Side-chain edits in a minibinder modelled against esterase YqiA

The starting design is a 63-residue minibinder that rests mainly on its second helix against the target, the gammaproteobacterial esterase YqiA, with further contacts from its first and third helices. All structures are computed, and every statement about binding is a prediction from a modelled interface, not a measurement.

Target sequence: MTASLIYIHGFLSSPLSTKAQQLGEFVAARYPSIDYIVPGLSNNPGEACQQVDRLVQDCLRQRAGPLGLVGSSLGGFLATVMAERYDLSAVLINPAVEPHNFAEHFIGAHRNPYTAVDFSLTMGDIDALRNMGVVPHASRYWVLVQEADEVLDYRLALDFYRGSKMTVEAGGDHSFQGFDRHLEAVVNFLQLV

Starting design: MKKLKAILEETIEELESLDPDDEEYKQQAKSAVLWQFGLGELLGPDDEIVKKMRKAVRKIKSR

On the binder's second helix, L34 and F37 meet a hydrophobic target surface around F11, while E41 pairs with target K19. The first helix lies against target P113 and Y114, and R54 in the third forms salt bridges with target E150 and D173. Each step edits the working design, the best so far, and is compared with it.

Step 1 is L4Q, in the first helix, where the leucine touches target P113 and Y114. The edit is predicted to improve binding and is carried forward. Glutamine keeps both neighbours and hydrogen-bonds to the Y114 backbone, a polar contact unavailable to leucine that may explain the gain.

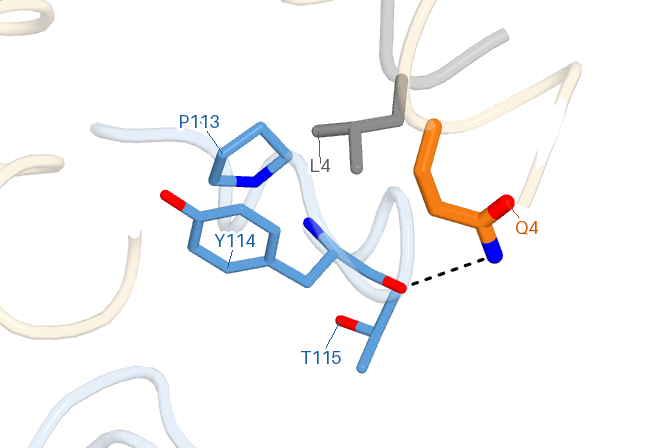
L4Q beside target P113, Y114 and T115, with the old side chain gray, the new one orange and target residues blue. Dashes in these pictures mark polar contacts in a single prediction; a bond that most other predictions lack is treated as absent in the text.

Step 2, L8F, changes a leucine one turn along that also lies against target P113 and Y114. Predicted affinity decreases. Phenylalanine reaches only P113, and the backbone of binder L39 loses its hydrogen bond to Y114, suggesting that the ring disturbs the local fit.

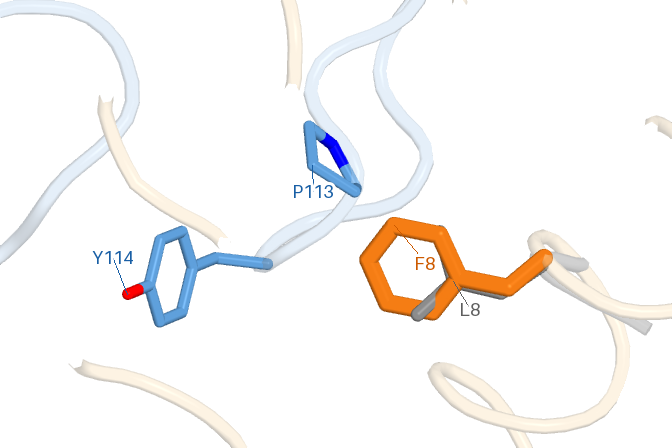
L8F with target P113 and Y114.

Step 3 makes F37L in the second helix, where the ring contacts target F11, V151 and L152. Predicted affinity falls sharply. The complex cannot be modelled with confidence, so there are no reliable new contacts to interpret.

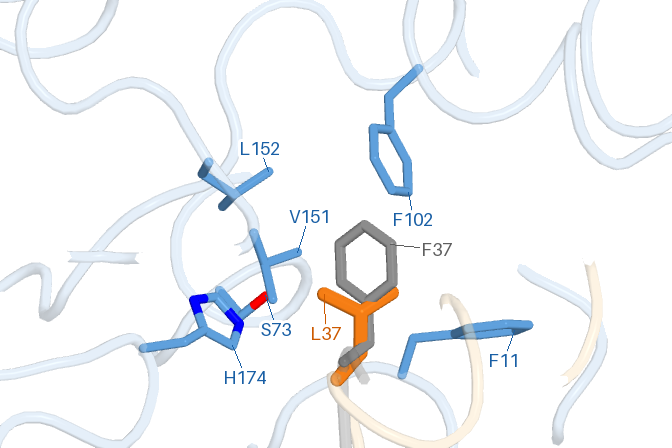
F37L with target F11, F102, V151 and L152.

In step 4, E41F replaces a glutamate that hydrogen-bonds to target S13, S17 and S175 and forms a salt bridge with K19. The edit is predicted to impair binding severely. No dependable binding arrangement emerges, plausibly because an uncharged ring cannot satisfy these hydroxyl and amino groups.

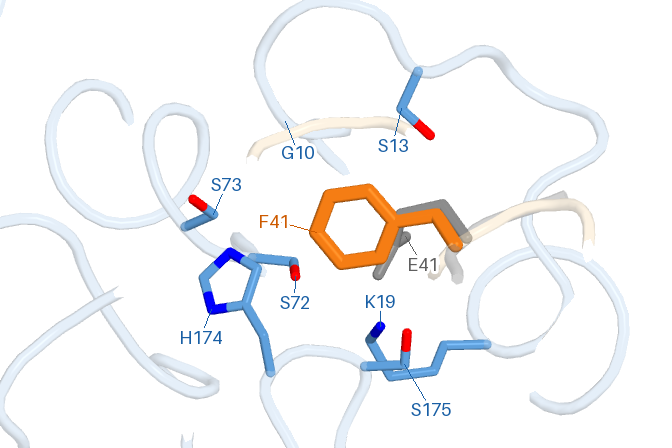
E41F with target S13, K19 and S175.

Step 5, F37M, again replaces the ring lying against target F11, V151 and L152. A large decrease in affinity is predicted. Methionine touches F11, F102 and V151 but not L152, and binder Q4 and I7 lose contacts too. In this design, a flexible side chain may hold the binder in place less well.

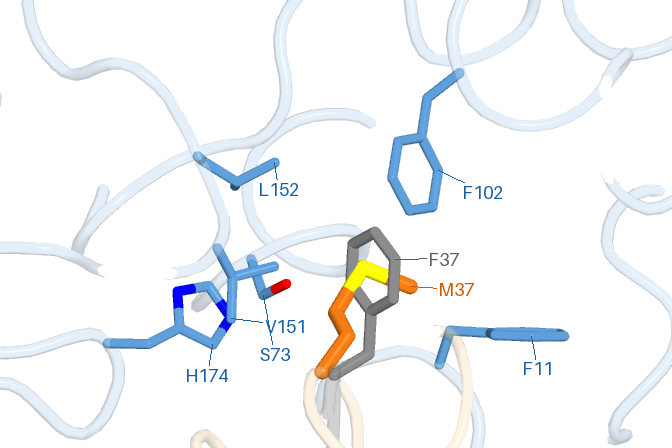
F37M with target F11, F102, V151 and L152.

Step 6 introduces K30T at a second-helix lysine that rests against target F106 and H110. This is predicted to impair binding. Threonine retains only F106, probably because it lacks the reach of lysine's long hydrocarbon stem.

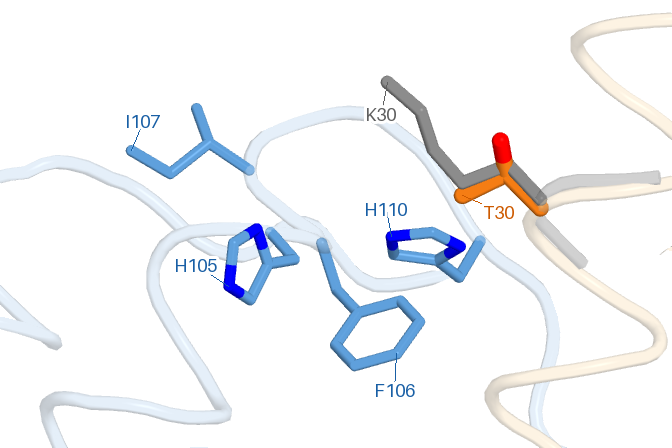
K30T with target F106 and H110.

Step 7 is V33Y, one turn further on, where valine touches target F106. Predicted affinity drops steeply. Tyrosine gains no new partner, and binder E41 loses its hydrogen bond to target S175. Crowding by the larger side chain is possible, though the contacts alone do not explain so large a loss.

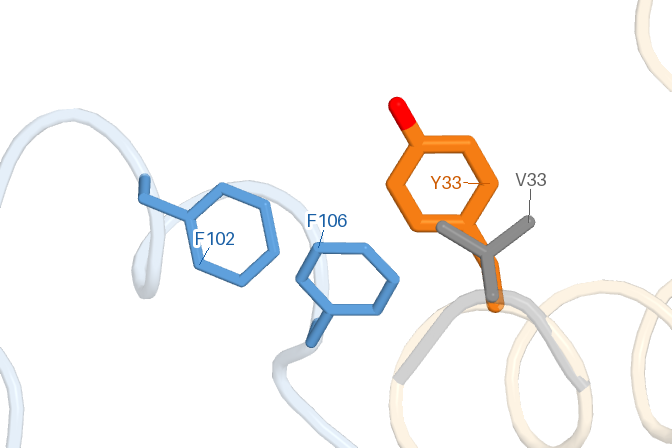
V33Y with target F102 and F106.

Step 8, Q4F, replaces the glutamine that touches target P113 and hydrogen-bonds to the Y114 backbone. Predicted affinity decreases. The ring stays against both residues but cannot make that bond, and binder L39 and E41 also lose hydrogen bonds. As in step 1, a polar side chain seems to suit this site better than a purely hydrophobic one.

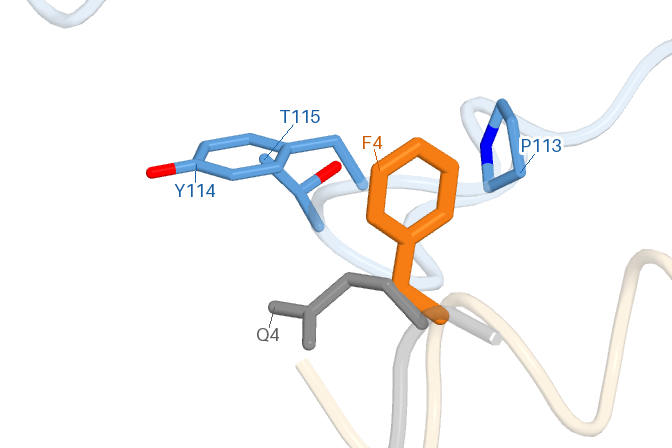
Q4F with target P113, Y114 and T115.

Step 9, F37Y, adds a hydroxyl to the ring contacting target F11, V151 and L152. The edit is predicted to impair binding greatly. Tyrosine meets F11, F102, F106 and V151 but leaves L152, and binder E41 exchanges target S175 for S72. The hydroxyl may be hard to accommodate in these largely nonpolar surroundings.

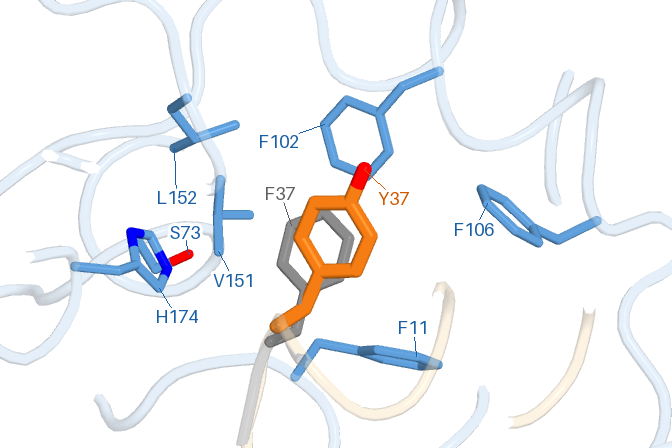
F37Y with target F11, F102, F106, V151 and L152.

In step 10, L8H alters the leucine beside target P113 and Y114. Predicted affinity is much lower. Histidine keeps both contacts, but the bond from the binder's L39 backbone to Y114 disappears, as it does with phenylalanine. Rings appear to fit poorly here, and polarity may add a further cost.

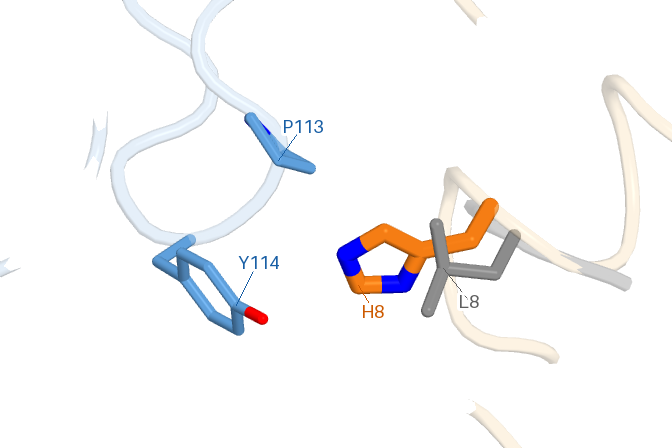
L8H with target P113 and Y114.

Step 11 makes P45E in the loop after the second helix, where proline touches target Q177. The change is predicted to impair binding. Glutamate keeps that contact but comes close to target D173, so repulsion between negative charges is a likely cause. Losing proline's rigidity could also contribute.

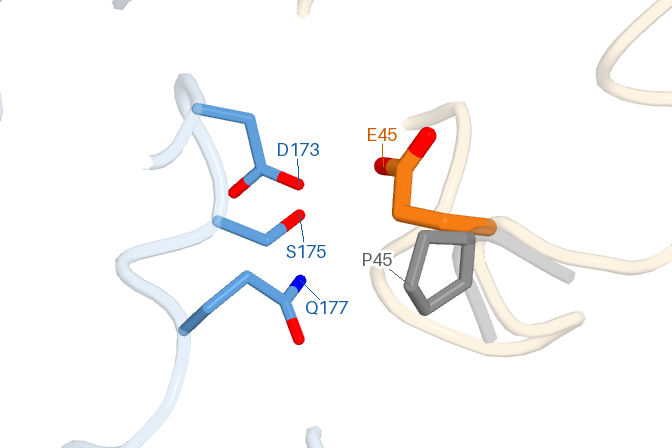
P45E with target D173, S175 and Q177.

Step 12, F37I, puts a branched side chain in place of the ring against target F11, V151 and L152. Predicted affinity decreases sharply. Isoleucine touches F102, V151 and H174, missing F11 and L152, while binder I7 and E41 lose contacts. Its shape probably fills the site poorly.

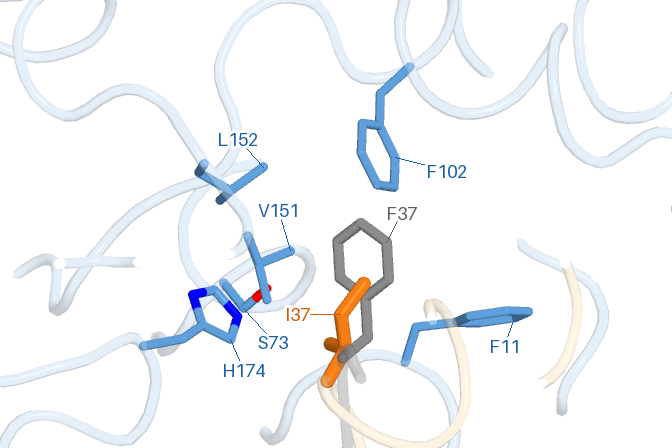
F37I with target F11, F102, V151, L152 and H174.

Step 13 is L42F, in the second helix, where leucine touches target L16 and Y114. Predicted affinity increases, and F42 joins Q4 in the working design. The ring keeps both contacts and extends to target S13, S14 and S17, suggesting that it covers loop surface that leucine leaves open.

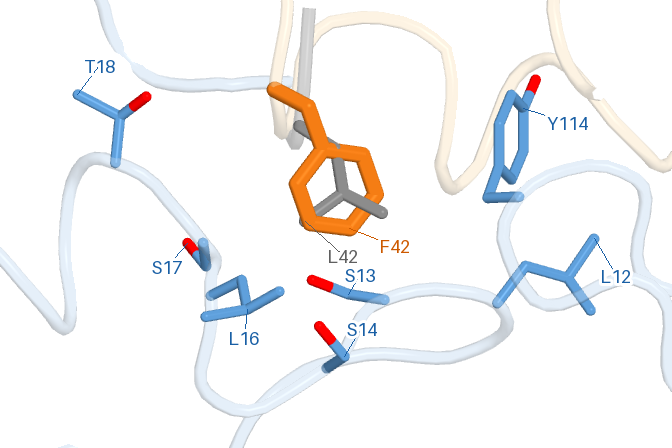
L42F with target S13, S14, L16, S17 and Y114.

Step 14 tests F37L in this new background, where F37 contacts target F11, F102, V151 and L152. The edit is predicted to impair binding severely. Leucine keeps all but L152, and binder L8 and R54 also lose contacts. Hydrophobic character alone apparently does not replace the ring.

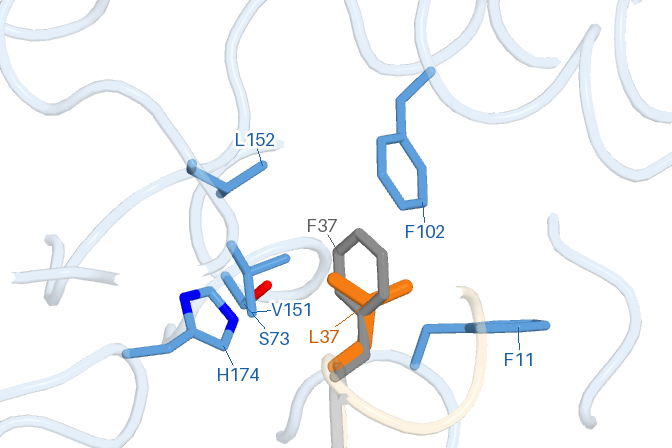
F37L with target F11, F102, V151 and L152.

Step 15, F42W, enlarges the ring lying against target S13, S14, L16, S17 and Y114. This is predicted to improve binding, and W42 enters the working design. Tryptophan touches S14, Y114 and T115 and hydrogen-bonds to the backbone of target L12. A broad ring with an NH donor probably suits this site, outweighing the contacts lost here and at binder E41 and P45.

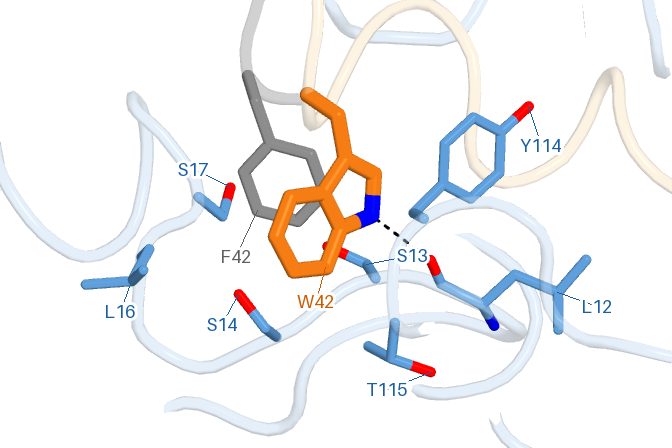
F42W with target L12, S14, Y114 and T115.

Step 16 makes F37M alongside W42, replacing the ring that touches target F11, F102, V151 and L152. Predicted affinity is essentially unchanged, and F37 is retained. Methionine again misses L152, but binder Q36 now touches target E150 and V151, and P45 regains Q177. These contacts or W42 may compensate, although the contrast with step 5 is not clearly explained.

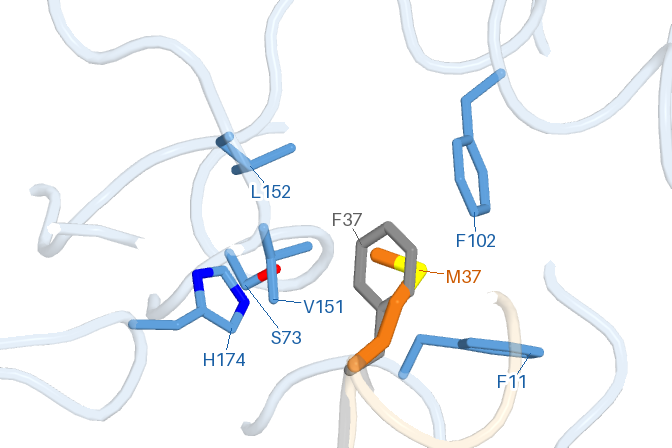
F37M with target F11, F102, V151 and L152.

The best design overall is L4Q/L42W, whose predicted affinity is far higher than that of the start and whose interface is modelled with confidence.

Final design: MKKQKAILEETIEELESLDPDDEEYKQQAKSAVLWQFGLGEWLGPDDEIVKKMRKAVRKIKSR

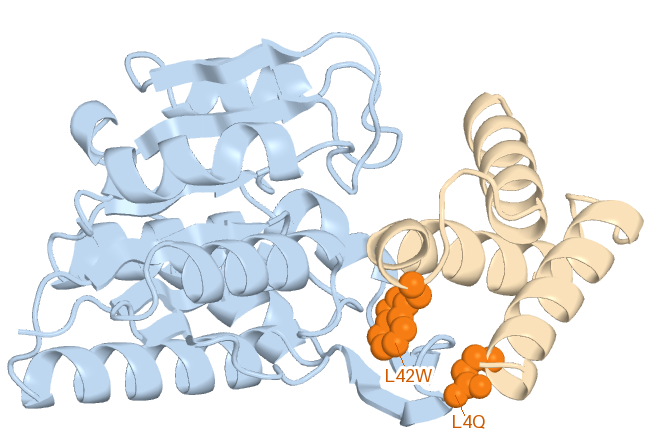
The final complex, with the target pale blue, the binder pale orange and the side chains that differ from the start as orange spheres.

For this target, the predictions favor phenylalanine at binder position 37, facing target F11, F102, V151 and L152, and glutamate at 41, among target S13, S17, S175 and K19. Methionine at 37 is tolerated only in the design carrying W42, so its effect depends on context. Position 42 favors a large aromatic side chain, best of all tryptophan, which can also bond to the target backbone. Beside target P113 and Y114, glutamine is preferred at 4, although its hydrogen bond is absent from the final model, and leucine at 8. Near target F106, long lysine at 30 and compact valine at 33 are favored. Binder L34, W35 and R54 also carry the interface but remain untested. The predictions argue against rings at 4, 8, 33 or 41, shortening 30, leucine, isoleucine or tyrosine at 37, and a negative charge at 45 beside target D173.